The binder covered a surface of a DUF2513 domain-containing protein from Gammaproteobacteria where a largely hydrophobic helical face met neighbouring loops of mixed polar and nonpolar character. All structures and effects on binding described here were computational predictions, and none was measured.

Target sequence: MRIDYDEMKKILNIFLDSPHAFITLKDTGILEVNDEQEEILLFTLLLMVENGLISNDELETGSPSCIGIHMTNSTPRVNSARKIRLTQNGHDFASALAQKPILERIKKEFADAPFDVVKDVSKSMLAKFFKDKLGLE

Starting binder: SLNAGYTPRDWKNASRGLLFAGRFMRAVKAREAAQPGGAPLSPEEKLRLHNELMKEFLKEVAVEDAAEEAEEQQ

Modelled complex:
């Protein structure tokens, strides 16, 4: 499955638009979507936690269990009340995707690139975008 | 890569966990709406409801797994 950067931006905005420092899996809408949308949302959340964009309330990240999704448990288990947050890396990436020209360029030119490359390029694009907007060099 | 670490069974298990969590959330909301003033369920009431719903859910899972195993034996 390809990375869906529109879905990723949508998830990042759920965190940003919350008046609270933490949300839960319930707040992402993942419990209320159809099977097709569930797969896309789950894939996107797993990518985000793997890459350290989201963590739990104990600042743990890297695996799905950190956000309450137990992939390998012997019985089906999801803790939909687990508190989750954007990390600093999550906030930085959200700032880049909030810029429509950056998001559109990532979707067009970097759709198949490794996510680490996309993160690095988005930082450079964001810095250039604000320099150009503010008339700085 | 993300997908390299998880099997189709792991993805199915996660999807089942999400399905159950959604059923439990909706059941709690329905019970609370039926209470006078919409009072929250106690932790003990939530646990009882959770365990009842999980018991029934695991029967459904067992039926689905048995049907899939029978199909694979063809």
């Amino acid at each position: 499955m390809r990375i869906d950067y529109d879905e990723m931006k949508k998830i990042l905005n759920i965190f940003l638009d919350s008046p609270h420092a933490f949300i839960t899996l319930k707040d992402t809408g993942i419990l209320e979507v159809n099977d097709e949308q569930e797969e896309i949302l789950l894939f996107t959340l797993l990518l985000m936690v793997e890459n350290g964009l989201i963590s739990n309330d104990e600042l743990e990240t890297g695996s799905p269990s950190c956000i309450g999704i137990h992939m390998t448990n012997s019985t089906p288990r999801v803790n939909s009340a687990r508190k989750i947050r954007l990390t600093q890396n999550g906030h930085d990436f959200a700032s880049a995707l909030a810029q429509k020209p950056i998001l559109e360029r990532i979707k067009k030119e970097f759709a198949d690139a490794p996510f680490d490359v996309v993160k690095d390029v988005s930082k450079s694009m964001l810095a250039k975008f604000f320099k150009d907007k503010l008339g700085l060099e | 890569s993300l997908n390299a670490g998880y099997t189709p069974r792991d993805w199915k298990n996660a999807s089942r966990g999400l399905l159950f969590a959604g059923r439990f959330m909706r059941a709690v909301k329905a019970r609370e709406a039926a209470q006078p003033g919409g009072a929250p369920l106690s932790p003990e009431e939530k646990l009882r409801l959770h365990n009842e719903l999980m018991k029934e859910f695991l029967k459904e899972v067992a039926v689905e797994d048995a049907a899939e195993e029978a199909e694979e034996q063809q």

The binder's N-terminal loop and first helix made most of the initial contacts. Its Leu2 and Trp11 lay on the target's helical face around Phe43 and Leu46, while its Leu18 sat among the target's Ile30, Leu31, Glu38, Leu42 and Val78. The second helix reached the target's Pro76. Each mutant carried replacements in the binder and was compared with the running best, initially this design.

With N3F, R16Y, G17F and M25E, the first mutant likely ranked far below the running best as a binder. No reliable complex emerged. Gly17 had lain close to the target's Pro76 and Val78, where a ring might not fit, and Met25 had covered the target's Leu31 and Glu32, an awkward place for an acid. Neither explanation was tested alone.

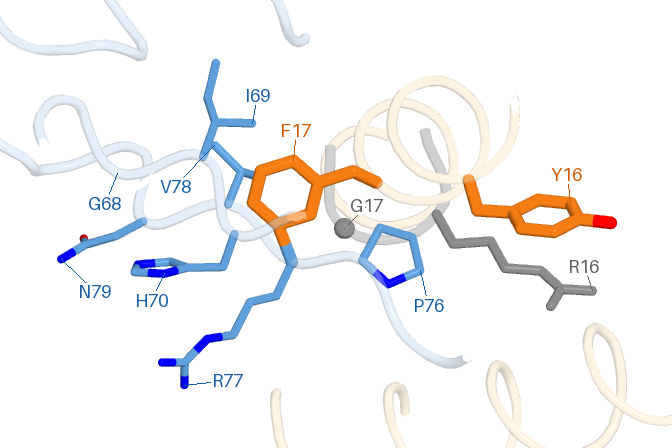
G17F and R16Y near the target's Pro76, Arg77 and Val78, with old side chains gray, new ones orange and target residues blue. In every panel, a dashed line is a polar contact in that particular model; the description keeps to bonds found in a majority of the models.

The complex bearing D10K and A21T was likely looser than that of the running best. Lys10 extended the aspartate's contact with the target's Met71 to Thr72 and Asn73, but Thr21 lost the alanine's contact with the target's Val78. The binder's Asn13 also gave up a hydrogen bond to the Met71 backbone.

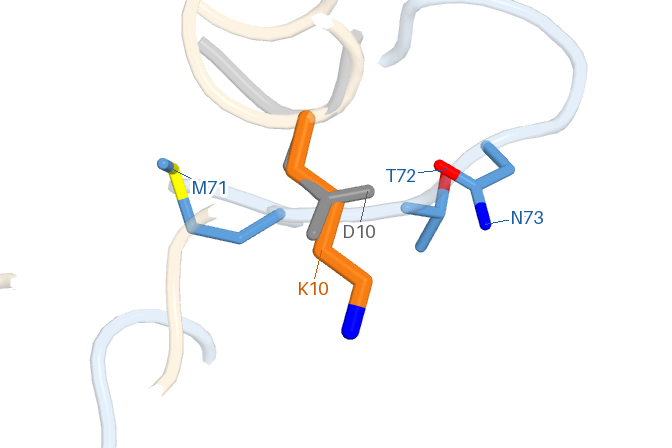
D10K beside the target's Met71, Thr72 and Asn73.

The L2V and F57Y variant was predicted to be a weaker binder. Leu2 had spanned the target's Phe43, Leu46, Leu47 and Glu50, whereas the shorter valine reached only Leu47, a plausible cost. Tyr57 still rested on the target's Pro76, and the binder's Asn13 again lost its bond to Met71.

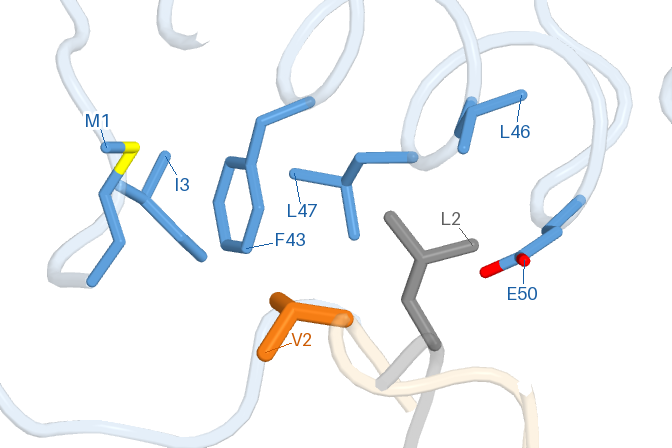
L2V beside the target's Phe43, Leu46, Leu47 and Glu50.

V61I, in the second helix, probably made a better binder. Valine had no consistent contact with the target, but isoleucine, one carbon larger, reached its Pro76 ring. This nonpolar contact apparently outweighed the loss of a hydrogen bond between the binder's Leu2 backbone and the target's Glu50. The mutant became the running best.

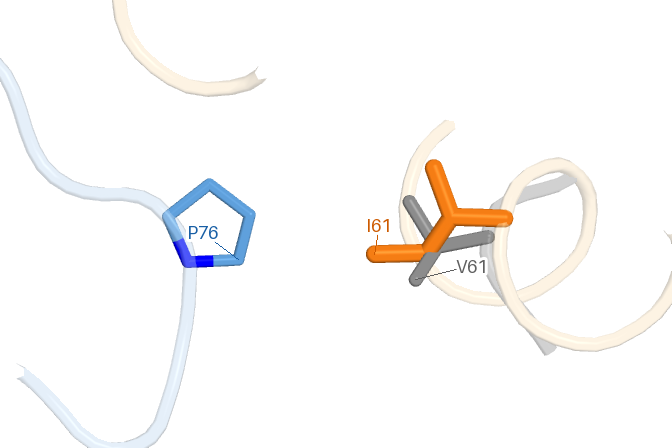
V61I beside the target's Pro76.

The model suggested that Y6H, D10S, L18M and L58V left affinity far lower than before. It found no dependable binding arrangement. Tyr6 and Asp10 had rested on the target's Met71, Leu58 on its Thr75, and Leu18 in the pocket by its Leu42. Smaller or differently shaped side chains may have loosened several of these contacts together.

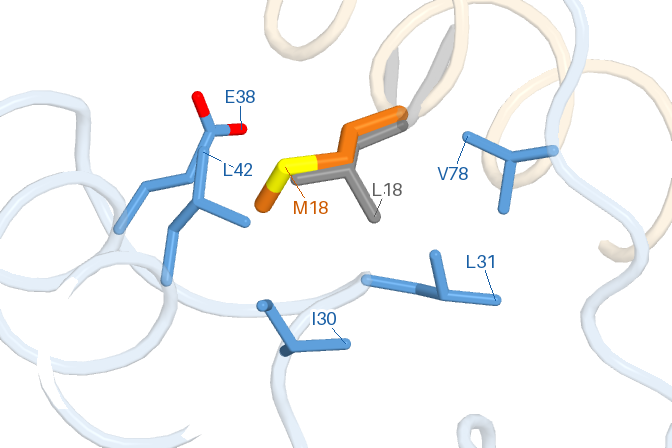
L18M overlaid on the earlier pose, among the target's Ile30, Leu31, Leu42 and Val78.

The predicted effect of D10S, N13D, L18Q and A21I on binding was strongly negative. The binder could not be placed with confidence. Gln18 would have brought a polar amide into a mostly hydrophobic pocket, and Asp13 lacked the donor group suited to bonding with the target's backbone, though their separate costs were unknown.

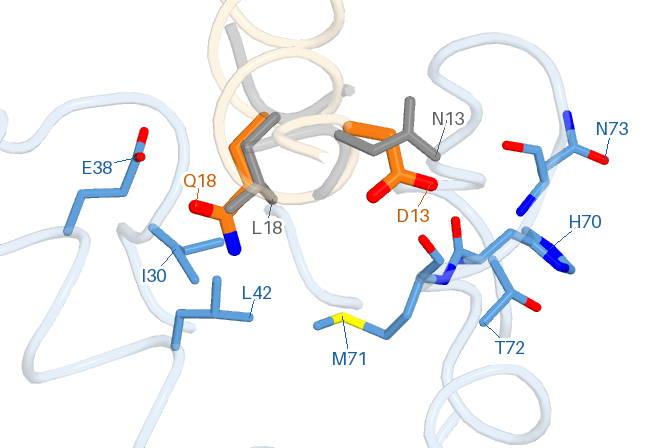
L18Q and N13D overlaid on the earlier pose, near the target's Ile30, Leu42, Met71 and Asn73.

With G22F, the binder likely ranked far below the running best. This replacement alone left no convincing complex. Gly22 had only grazed the target's Leu31, but the result suggested that the first helix passed too close there to admit a ring.

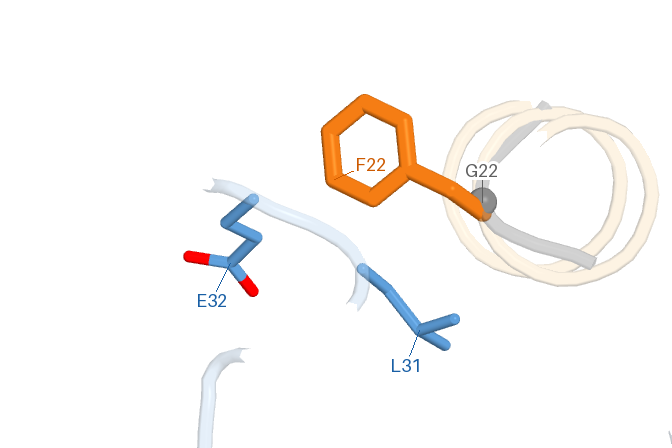
G22F overlaid on the earlier pose, beside the target's Leu31 and Glu32.

The complex bearing Y6F, D10M, A21E and F57L was likely tighter than that of the running best. Glu21 kept the alanine's contacts with the target's Leu31 and Val78 and added hydrogen bonds to Ser80, including its backbone. Met10 lay along the target's Met71, Thr72 and Asn73, as lysine had, but without a charge. Phe6 retained the target's Pro64 and Met71, while Leu57 largely withdrew from its Pro76. The binder's Thr7 and Arg9 engaged Asn73, and its Leu2 regained the bond to Glu50. The gain could not be assigned to one replacement, and all four were carried forward.

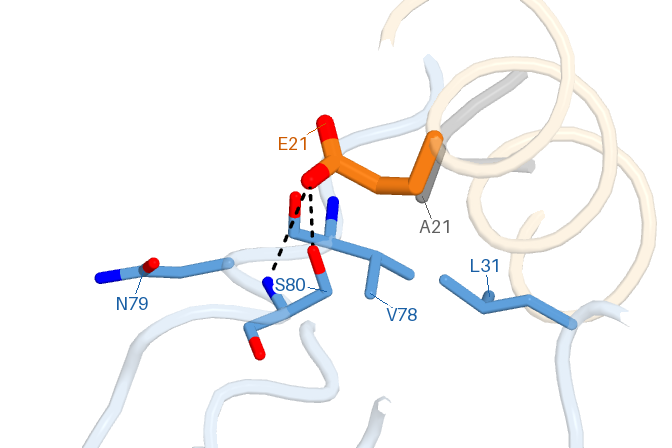
A21E beside the target's Leu31, Val78 and Ser80.

The L2K and A14R variant was predicted to be a much weaker binder. No well-defined complex remained. Ala14 had sat against the target's Met71, where a long, charged arginine probably had little room. Lys2 might have paired with the target's Glu50, but any such benefit was evidently insufficient.

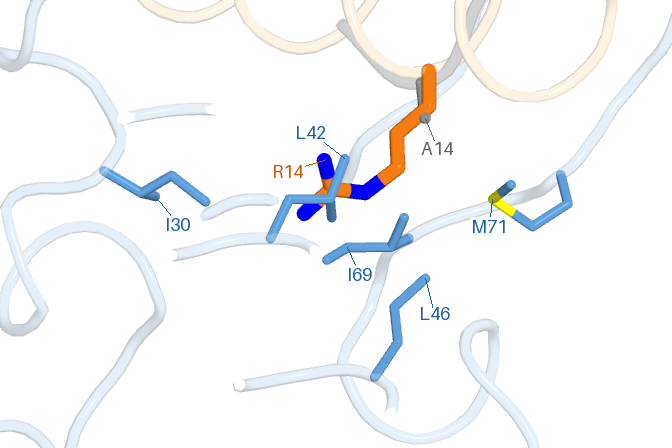
A14R overlaid on the earlier pose, near the target's Leu42, Leu46 and Met71.

F6M with S15N probably made a far worse binder. Its position on the target was uncertain. The mutant gave up both the ring that had lain on the target's Pro64 and Met71 and the small hydroxyl group that had bonded to its Glu38, and either loss could have mattered.

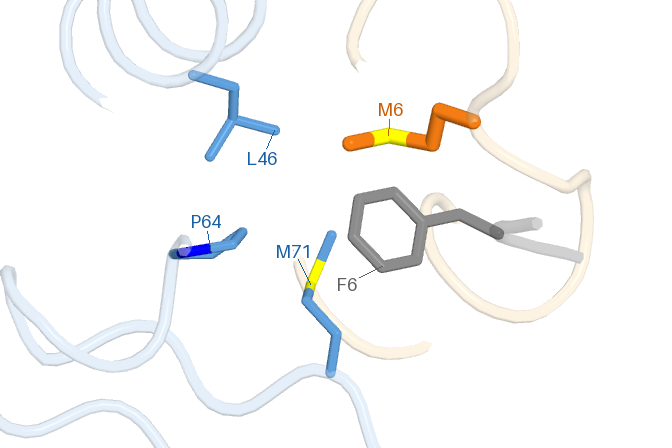
F6M near the target's Leu46, Pro64 and Met71.

The model suggested that F6L and R16F lowered affinity greatly. Leu6 kept the target's Met71 but no longer reached Pro64, while Phe16 rested on its Pro76 as arginine had. The binder's Met10 lost contact with the target's Asn73, and its Arg9 lost a bond to that residue's backbone. The result was consistent with a need for a large ring at position 6, although R16F clouded the inference.

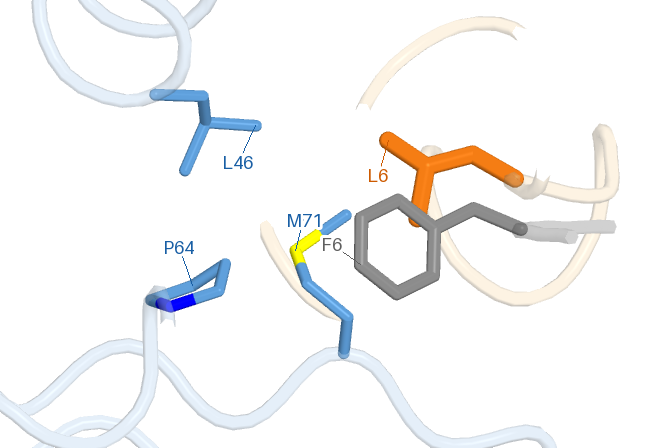
F6L near the target's Leu46, Pro64 and Met71.

The computed effect of N3L, N13L, L18Y and G22L was strongly negative. No trustworthy arrangement was found. In the running best, Asn13 bonded to the backbone of the target's Thr72, Asn73 and Ser74, which a leucine side chain could not do. The larger residues at positions 18 and 22 may also have crowded the target's Leu31.

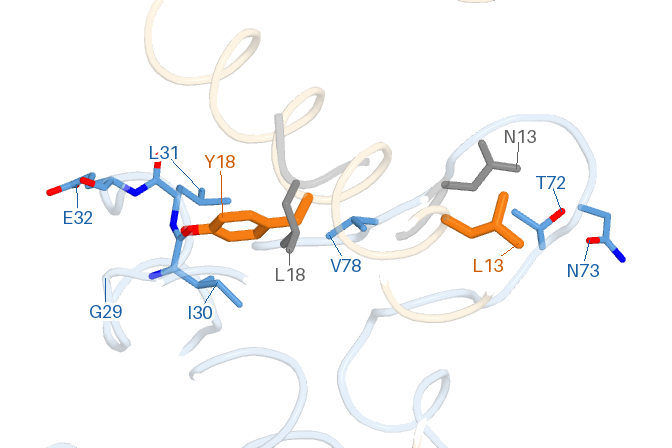
L18Y and N13L overlaid on the earlier pose, near the target's Ile30, Leu31, Thr72 and Asn73.

With M10F, R16W, G17K and L18F, the binder likely ranked far below the running best. Its placement was unresolved. All four replacements added bulk along the first helix, which may have kept it from settling against the target's Met71, Pro76 and Val78.

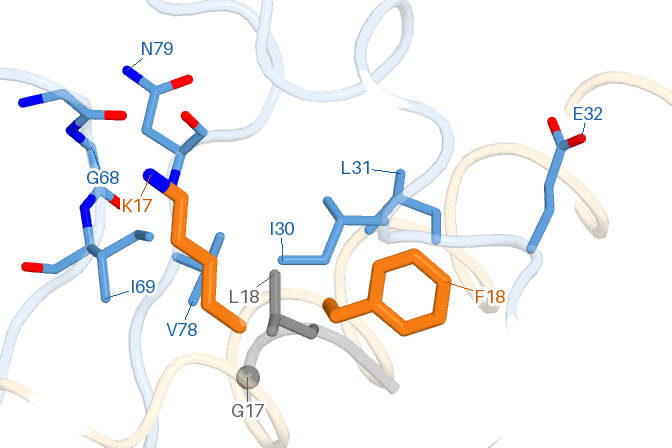
L18F and G17K overlaid on the earlier pose, near the target's Ile30, Leu31 and Val78.

The complex bearing N3F and M54W was likely tighter than that of the running best. Asn3 had only skimmed the target's helical face, whereas Phe3 lay on its Phe43, Leu46 and Leu47. Trp54 likewise turned a marginal approach to the target's Thr75 and Pro76 into steady packing. Both rings plausibly buried exposed surface, and both were kept. N3F had also appeared in the first mutant, whose outcome therefore probably arose from its other replacements.

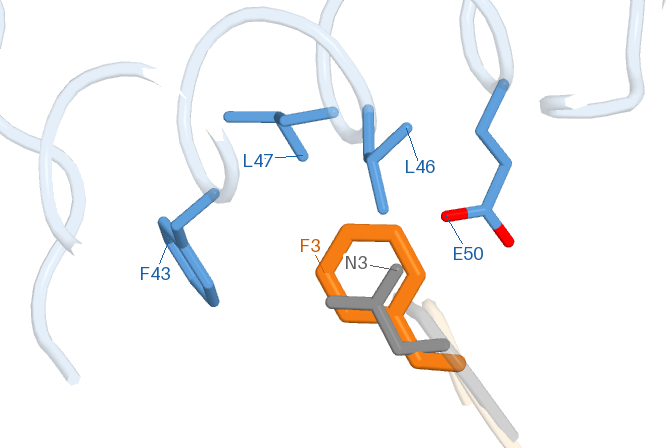
N3F beside the target's Phe43, Leu46, Leu47 and Glu50.

The variant with S1H, N13I, A14S and G17F was predicted to bind much more weakly. It yielded no credible complex. Ile13 could not reproduce the asparagine's hydrogen bonds, and Phe17 again put a ring where glycine had approached the target's Pro76 and Val78. Either might have been responsible.

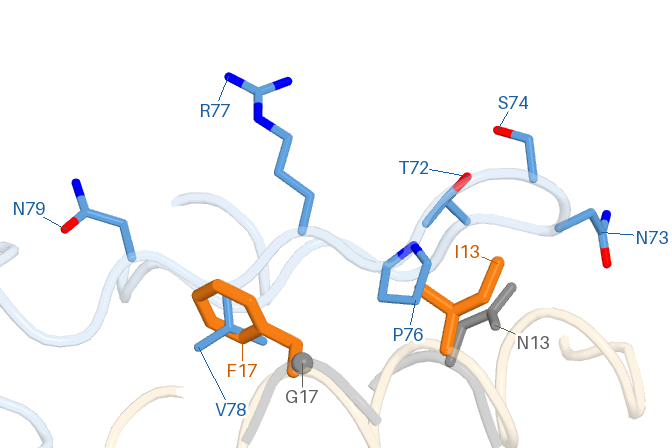
N13I and G17F overlaid on the earlier pose, near the target's Thr72, Asn73, Pro76 and Val78.

N13D probably made a far worse binder. Aspartate lost the bonds to the backbone of the target's Thr72, Asn73 and Ser74 and only brushed its Pro76. The binder's Thr7 and Arg9 also let go of Asn73. Since the two side chains were nearly the same size, the likely cause was the exchange of a hydrogen-bond donor for a negative charge facing backbone carbonyls.

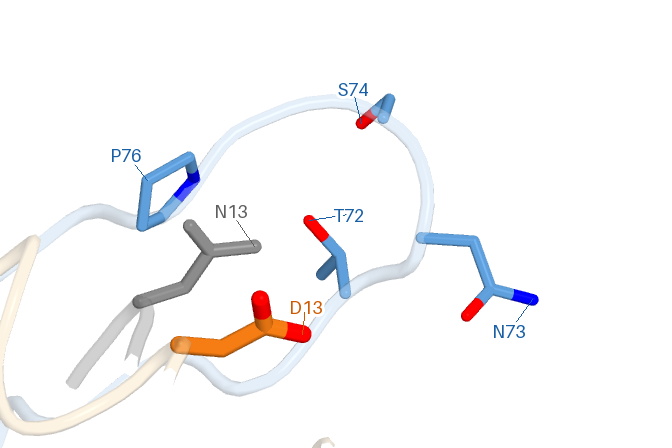
N13D beside the target's Thr72, Asn73, Ser74 and Pro76.

The best design overall carried N3F, Y6F, D10M, A21E, M54W, F57L and V61I. It was predicted to bind far better than the starting design, through a confidently modelled interface.

Final binder: SLFAGFTPRMWKNASRGLLFEGRFMRAVKAREAAQPGGAPLSPEEKLRLHNELWKELLKEIAVEDAAEEAEEQQ

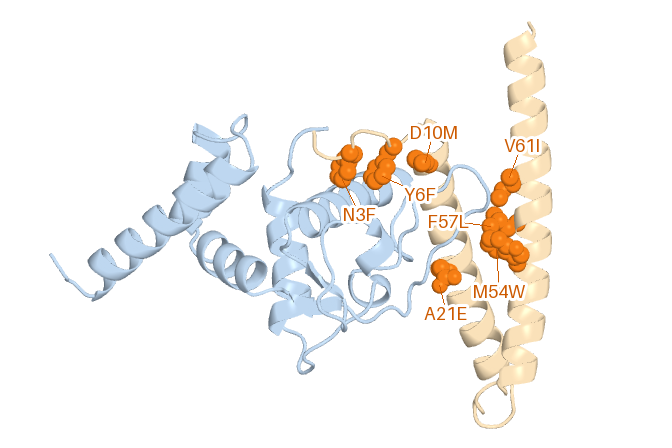
The final complex, with the target pale blue, the binder pale orange and side chains that differ from the start as orange spheres.

The predictions favored nonpolar cover on the target's helical face from the binder's Leu2, Phe3 and Trp11, with Leu18 in the adjoining pocket. They favored Phe6 and Met10 around the target's Met71, and Trp54 and Ile61 at its Pro76. Among polar contacts, the firmest evidence was for Asn13 facing the target's loop backbone, while the best design also paired Ser15 with the target's Glu38 and Glu21 with its Ser80.

They disfavored an acid at binder position 13 and a bulky ring at position 22. Less certainly, because these replacements came in groups, they argued against shortening Leu2, removing the ring at position 6, replacing Arg16 or Leu18, and enlarging Ala14 or Gly17. Added bulk was favored mainly at the margins of the interface, while the closely fitted first helix appeared to need its small residues.